The target was Mobilization protein from Enterobacterales.

Target sequence: MAEKSKVVQFRATPKAQTKINELKARLKSKGVKPSIEVVLNAILENITLADFDKCTKQIIAGNSVKTQLIEMFNAGKITEEMLELLMKNAEKSTDN

Starting antibody Fv, with heavy and light chains each numbered sequentially: VH: EVKLEESGGGLVQPGGSMKLSCVASGFTFDKYNMNWVRQSPEKGLEWVAEIFYYDPSEGTHYAESVKGRFTISRDDSKSSVYLQMNNLRPEDTGIYYCTRDDDNWLDYWGQGTLVTVSA VL: DIVLTQSPASLAVSLGQRATISCRASESLELYGVISLNWFQQKPGQPPKLLIYSASDLESGVPARFSGSGSGTDFSLNIHPMEEDDIAMYFCQQSRQFPVTFGGGTKLEIK

In silico complex, binder last:
């Protein structure tokens, strides 16, 4: 049985659109008539989880600090009052 | 409503020059590639040139038969695409269509303008 | 250059019957799951009109009696049921690589 293709939509940011256009120009330089579908399918079929982790480092770093604080609280290493204070400080450091 | 209106065709002698214009309306012109495609009884439909919206200075491509003689250009402020044709040959005779390129399919075409290259 | 060969060059079909037009490419039109084969209809005195893109996707406003199929190098346009409004020239076109190329066309008539 053949697998069906799926239409996936997203709203590209201006930076993402600029990158898409750069990648299309790269395909053009190789004689390929560019399309966004070719660009995205090629990237998604070949991107590694390590590449993805590098791209999302800011999200992971922020969550890691909060996760560690929650784990310390659950393990009894800090009190609930200390958890609240440290979570508040971690949010300030991450957001600022 | 998407509209494409070509102009500038006519009779020209071999070796002559002519400039075609296409005015677009009904869409965000600066977000689309534009093409010229010609049609003759002898050769059928023949792609001529494309200009990319995201690399206008280096974003052109030409059929081998017209390279060096034709220049595609665009003016986004006028929603217009142009085809400058120099050193015209009888083989260049045909109806010239302006087409919109929606990421690899030519979804809207103008009515065409006739170019006749004859002594 | 990718050469597109259409067959037949001319086809006569009775009203209500099925018309099938073939397009064969000299190389595969697939790249990373994208099939860059399009179909156009051209009625006398009019510009070409896009019917099918990506081999099988119906352009907005095109009647469901038109359908496209195929992959790799072999493609078909089907019209069922055939109507008088469908008398036209039909062209396939590839956009996988430069130069963009068209098939030679198929003239469709009522039998």
């Amino acid at each position: 049985m053949a697998e069906k293709s799926k239409v996936v939509q997203f709203r590209a940011t201006p930076k993402a659109q600029t990158k898409i256009n750069e990648l299309k120009a790269r395909l053009k330089s190789k004689g390929v008539k560019p399309s966004i579908e070719v660009v995205l399918n090629a990237i998604l079929e070949n991107i590694t989880l390590a590449d993805f982790d590098k791209c999302t480092k800011q999200i992971i770093a922020g969550n890691s600090v909060k996760t560690q604080l929650i784990e310390m609280f659950n393990a009894g290493k800090i009190t609930e009052e200390m958890l609240e204070l440290l979570m508040k400080n971690a949010e300030k450091s991450t957001d600022n | 409503e998407v509209k494409l209106e070509e102009s500038g065709g006519g009779l020209v002698q071999p070796g002559g020059s002519m400039k075609l214009s296409c005015v677009a309306s009904g869409f965000t012109f600066d977000k689309y590639n534009m093409n010229w495609v010609r049609q003759s009884p002898e050769k059928g439909l023949e792609w001529v040139a494309e200009i990319f919206y995201y690399d206008p200075s280096e974003g052109t491509h030409y059929a081998e038969s017209v390279k060096g003689r034709f220049t595609i250009s665009r003016d986004d402020s006028k929603s217009s695409v142009y085809l400058q044709m120099n050193n015209l040959r009888p083989e260049d005779t045909g109806i010239y269509y302006c087409t919109r390129d929606d990421d690899n399919w030519l979804d809207y075409w103008g009515q065409g303008t006739l170019v006749t290259v004859s002594a | 250059d990718i050469v597109l060969t259409q067959s037949p060059a001319s086809l006569a079909v009775s009203l209500g019957q099925r018309a099938t037009i073939s397009c064969r490419a000299s190389e595969s039109l697939e790249l990373y799951g994208v099939i860059s084969l399009n179909w156009f209809q051209q009625k006398p005195g009019q510009p070409p009109k896009l019917l099918i893109y990506s081999a099988s996707d119906l352009e907005s406003g095109v009647p469901a009696r038109f359908s496209g199929s195929g992959s790799g190098t072999d493609f078909s346009l089907n019209i069922h049921p055939m109507e008088e409004d469908d008398i036209a020239m039909y062209f396939c076109q590839q956009s996988r690589q430069f130069p963009v190329t068209f098939g030679g066309g198929t003239k469709l008539e009522i039998k």

All structures and outcomes here were computed predictions, not laboratory measurements.

The first variant combined heavy Y53F with light V34I/R96T/F98V. Heavy Y53 had grazed target N21, and light V34 had rested on target E37 and V38. Light R96 and F98 had paired backbones with target K33 and G31, respectively. Predicted binding weakened relative to the starting design, which remained the reference. No reliable pose emerged to explain the loss.

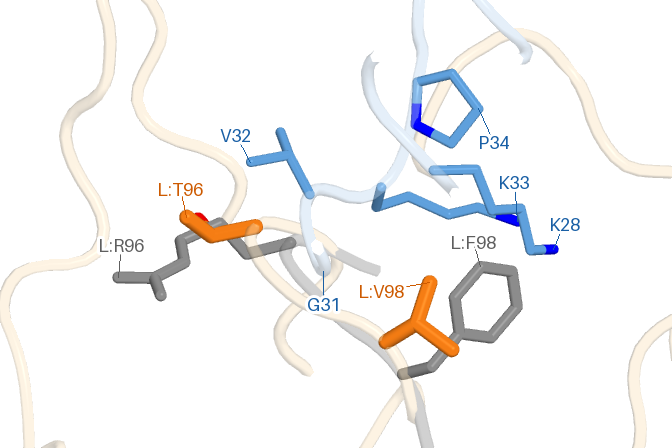
Light F98V and R96T near target K28 and G31 to P34, with old side chains gray, new ones orange and target residues blue. Dashes in these pictures mark polar contacts in a single prediction; the text counts only contacts that most of the models share.

Light Q97N/V100A shortened a glutamine that skimmed the target's G31 to K33 loop and a valine that leaned on target K33. Computationally, this variant bound less well than the reference. Its placement was uncertain, though alanine may have covered less of the lysine's hydrocarbon stem.

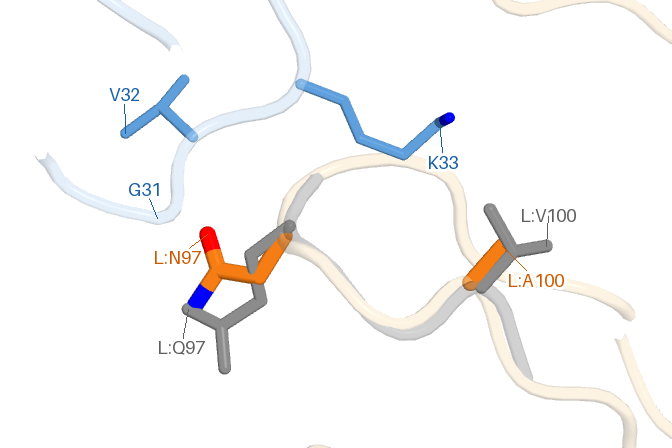
Light Q97N and V100A near target G31, V32 and K33.

Heavy D30S/F52D replaced an aspartate with no lasting contact and a CDR-H2 ring lying against target K28 and P34. In short, predicted binding improved, and this became the reference. Heavy D52 and E50 both gained salt bridges to target K28, while heavy S30 stayed unengaged. Charge pairing probably helped, although neither mutation was tested alone.

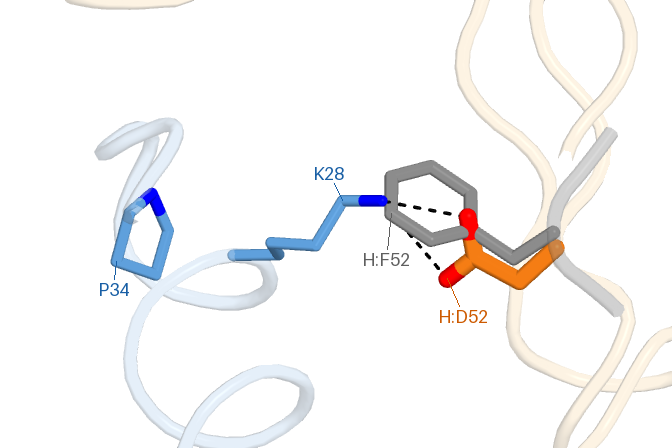
Heavy F52D near target K28 and P34.

Heavy E50T/D52T/D103T came with light Y32E. The three acids had paired with target K24, K28 and K33, and the tyrosine had touched target N41 and A42. The variant's predicted affinity sank far below the reference. No dependable pose was found, but lost salt bridges were a plausible cause.

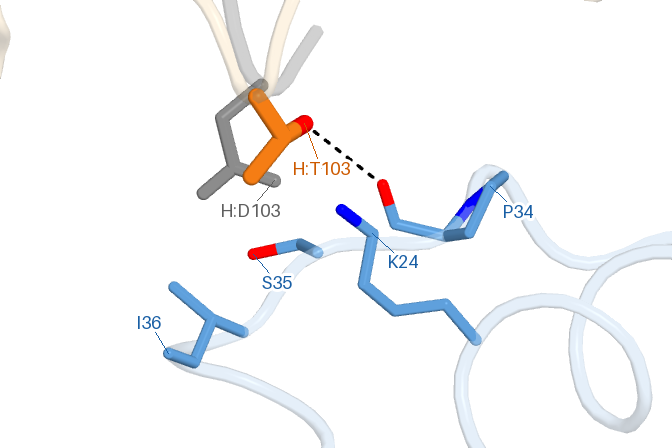
Heavy D103T near target K24, P34, S35 and I36.

Heavy D52E/D103S altered the partners of target K28 and K24, respectively. Heavy D103 had also hydrogen-bonded to the backbone of target I36. With both introduced, computed affinity fell steeply from the reference. The geometry was unresolved, but serine cannot form a salt bridge, and the longer glutamate may have fitted poorly.

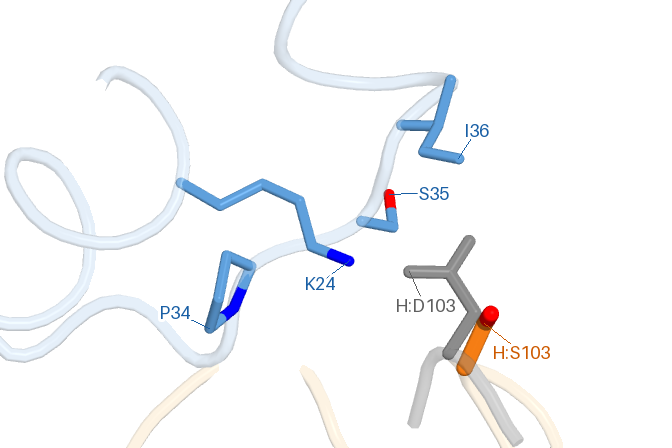
Heavy D103S near target K24, P34, S35 and I36.

Heavy N33D joined light S95V/R96L/F98Y. Heavy N33 had brushed target K28, while the three light residues had lined the target loop around K33. The prediction was favorable, and all four mutations entered the reference. Heavy D33 added a salt bridge to target K28, light Y98 extended its packing to target V32, and both CDR-L3 backbone hydrogen bonds survived. Extra charge pairing and fuller loop coverage may both have contributed.

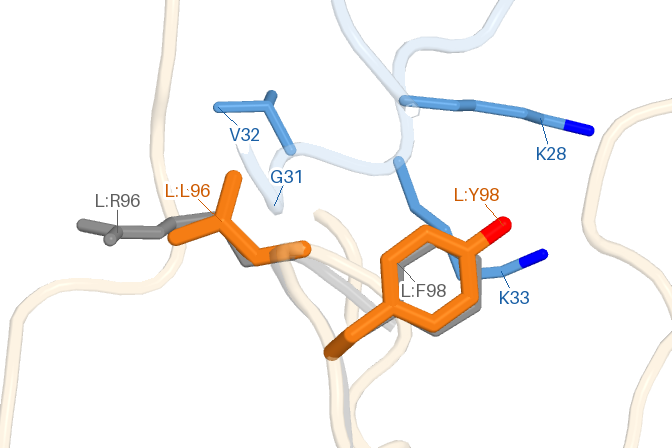
Light F98Y and R96L near target K28, G31, V32 and K33.

Heavy E50R/N104D changed an acid bridging target K28 and K33 and an amide hydrogen-bonded to that K33. The computed call was much weaker binding than the reference. There was no trustworthy pose, though an arginine between two lysines would be expected to repel them.

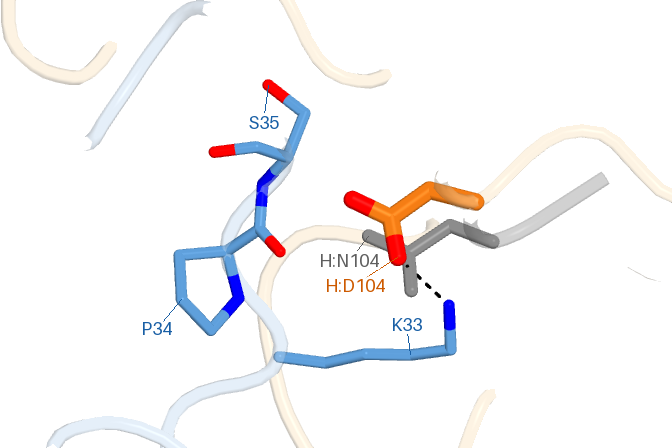
Heavy N104D near target K33, P34 and S35.

Heavy N104L with light Y32W replaced the same amide and a CDR-L1 tyrosine lying along target N41, A42 and E45. Computationally, the pair bound far less well than the reference. Leucine packed against target K33 to S35 without hydrogen bonds, while tryptophan shifted its packing from target N41 to V38. Either unsatisfied polar groups or the bulkier ring could have been costly.

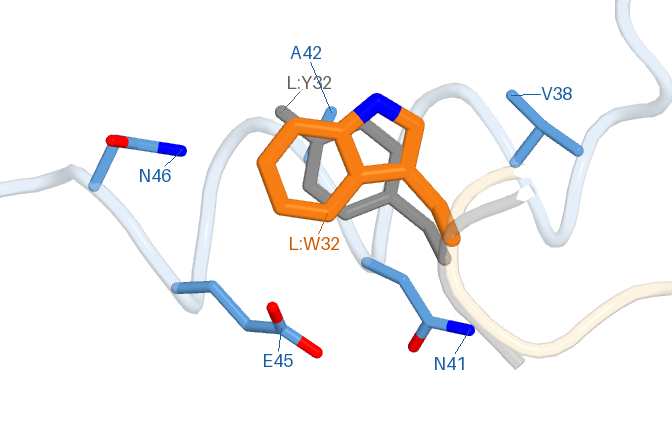
Light Y32W near target V38, N41, A42 and E45.

Heavy Y54K with light Y32E put charges in place of two tyrosines, the heavy one on target N21, E22 and A25, the light one on target N41, A42 and E45. In brief, binding was predicted to be worse than the reference. Heavy K54 found no stable partner, and light E32 sat near target E45, suggesting lost packing plus repulsion.

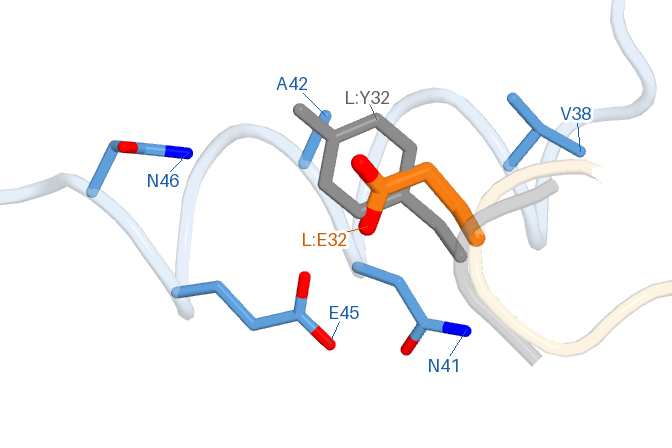
Light Y32E near target V38, N41, A42 and E45.

Heavy Y54F with light Y32P gave those same helix-facing positions nonpolar side chains. This variant's expected affinity dropped below the reference. Phenylalanine lost target A25, and proline kept only the backbone hydrogen bond to target N41. Thinner coverage of both helices was the likely cost.

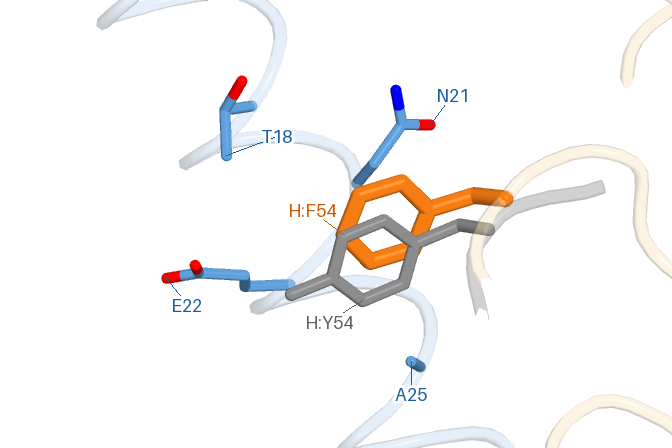
Heavy Y54F near target T18, N21, E22 and A25.

Heavy Y53N/Y54D accompanied light Q97N/Y98L. Both heavy tyrosines had engaged target N21, Y53 by a hydrogen bond, and the light pair had bordered target G31 to K33. With these introduced, modelled affinity fell far below the reference. Heavy N53 lost the bond, heavy D54 disengaged, and light L98 lost target K28 and V32. New contacts from heavy D55 and P56 apparently could not replace the rings.

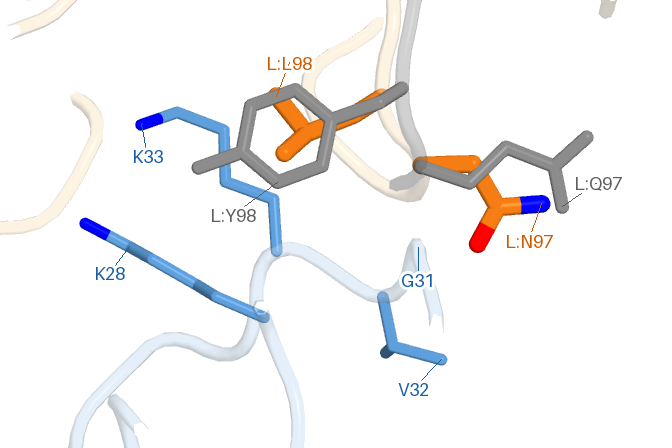
Light Y98L and Q97N near target K28, G31, V32 and K33.

Heavy Y54G with light Y98D removed one ring from the target's N21 helix and another from target K28 and the adjoining loop. Against the reference, the prediction was strongly unfavorable. Without a credible pose, lost aromatic packing remained only a guess.

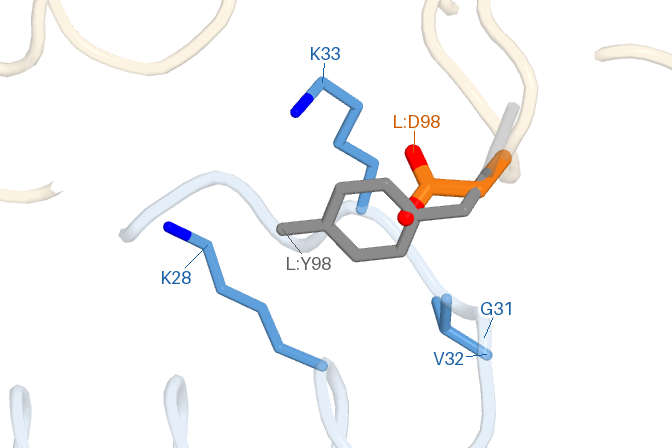
Light Y98D near target K28, G31, V32 and K33.

Heavy D52Y/D103E with light Y32P/Y98F changed the acids on target K28 and K24 and the tyrosines on target A42 and V32. The computed call was sharply weakened binding relative to the reference. Heavy E103 kept its salt bridge and light F98 its contacts. Suspicion therefore fell on heavy Y52, which traded a salt bridge for packing and hydrogen bonds, and light P32, which nearly left the surface.

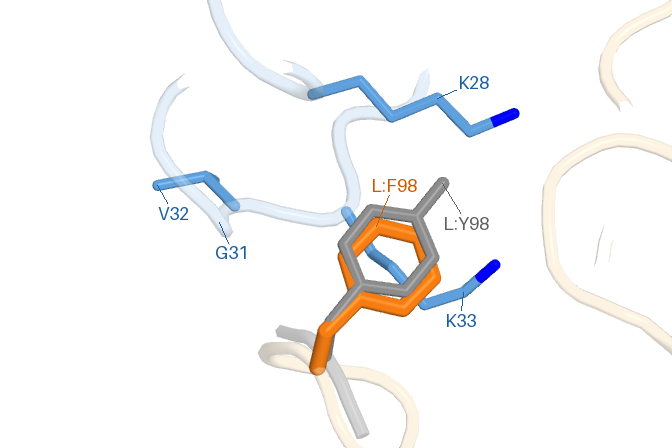
Light Y98F near target K28, G31, V32 and K33.

Heavy D33E/N104T altered an acid paired with target K28 and the amide bonded to target K33. Computationally, it bound comparably to the reference and was not kept. Heavy E33 reached both target K24 and K28, while heavy T104 packed against target K33 and S35 without hydrogen bonds. Gains and losses may have cancelled.

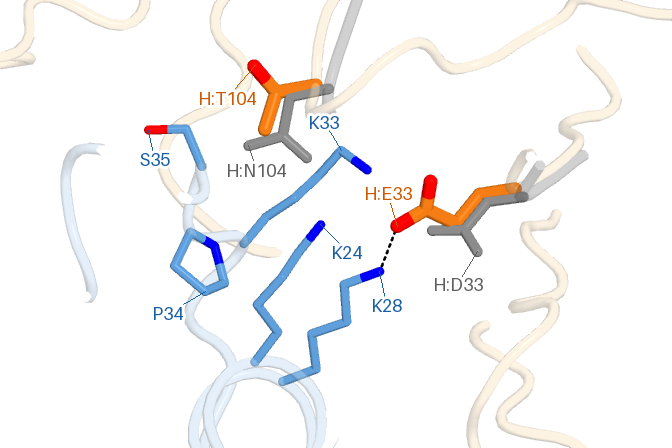
Heavy N104T and D33E near target K24, K28, K33 and S35.

Heavy W105K with light Q97L replaced a tryptophan lacking steady contact and a glutamine at the edge of the target loop. The short version was a predicted gain in binding, making this the reference. Light L97 settled against target V32, a plausible hydrophobic benefit. Heavy K105 made no lasting contact, though an indirect contribution could not be excluded.

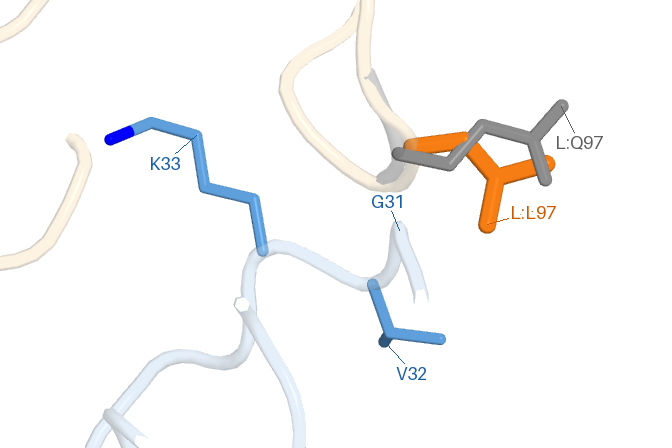
Light Q97L near target G31, V32 and K33.

Heavy D52L came with light L31M/Y98D/V100S. The aspartate had bridged to target K28, the leucine had touched target V38, and the other two had flanked target K33. The variant's predicted affinity sank far below the reference. Light D98 gained a salt bridge to target K33 but lost target K28 and V32, while heavy L52 and D101 were left without salt bridges. The new acid may have displaced existing partners of that lysine.

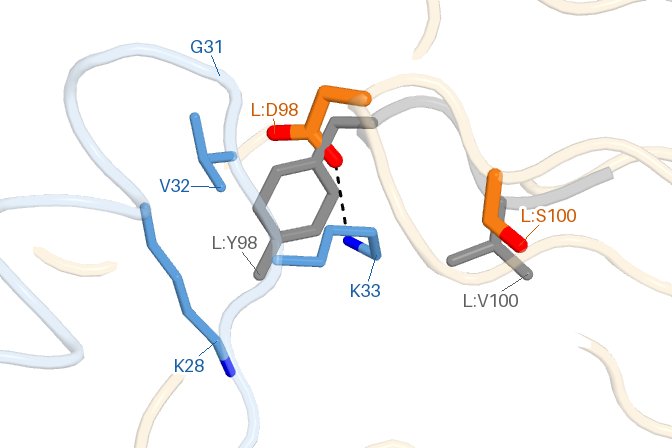
Light Y98D and V100S near target K28, G31, V32 and K33.

Heavy Y53H/Y54I/D103G joined light L96Y. The tyrosines had held the target's N21 helix, the aspartate target K24, S35 and I36, and the leucine the backbone of target K33. With these introduced, predicted affinity fell far below the reference. Light Y96 kept its backbone bond, but all three heavy positions lost contacts and heavy N104 let go of target K33, which probably explained the drop.

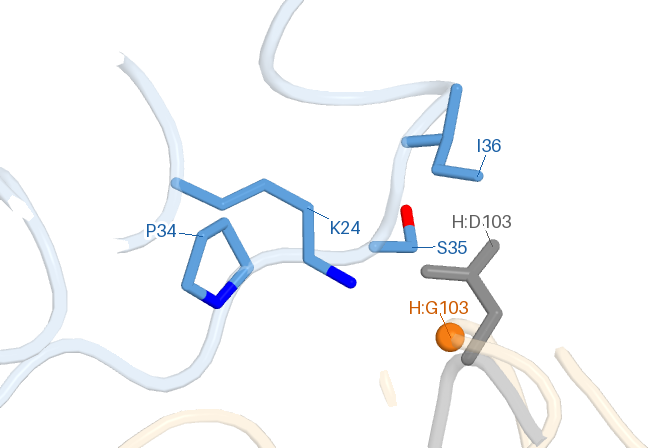
Heavy D103G near target K24, P34, S35 and I36.

The best design carried heavy D30S/N33D/F52D/W105K and light S95V/R96L/Q97L/F98Y. It was predicted to bind far better than the start, with moderate confidence in its interface.

Final sequence: VH: EVKLEESGGGLVQPGGSMKLSCVASGFTFSKYDMNWVRQSPEKGLEWVAEIDYYDPSEGTHYAESVKGRFTISRDDSKSSVYLQMNNLRPEDTGIYYCTRDDDNKLDYWGQGTLVTVSA VL: DIVLTQSPASLAVSLGQRATISCRASESLELYGVISLNWFQQKPGQPPKLLIYSASDLESGVPARFSGSGSGTDFSLNIHPMEEDDIAMYFCQQVLLYPVTFGGGTKLEIK

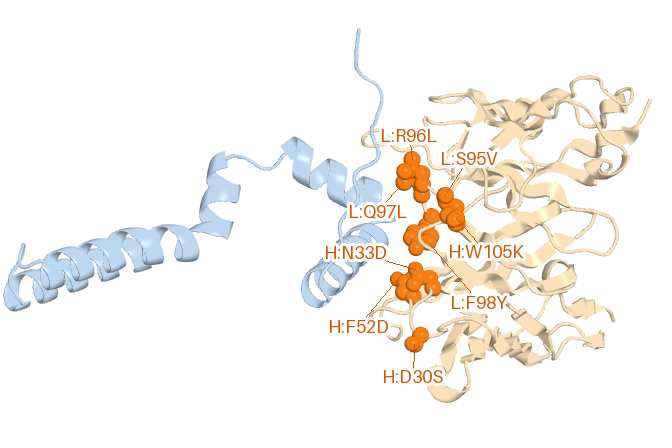
The final complex, with the target pale blue, the binder pale orange and side chains changed from the start as orange spheres.

Mutations were always tested in groups, so preferences at single positions remained inferences. The predictions favored acids around the target's lysines: heavy D33, E50 and D52 at target K28, heavy E50 and D101 at target K33, and heavy D103 at target K24. They favored tyrosines against the helices, at heavy 53 and 54 and light 32. Along the target's G31 to K33 loop, they favored backbone pairing through light 96 and 98, a ring at light 98, nonpolar side chains at light 97 and 100, and a small neutral polar residue at heavy 104. The changes to avoid, by these predictions, were removing or reversing those acids and exchanging the interface tyrosines for small or charged residues, including an acid beside target E45.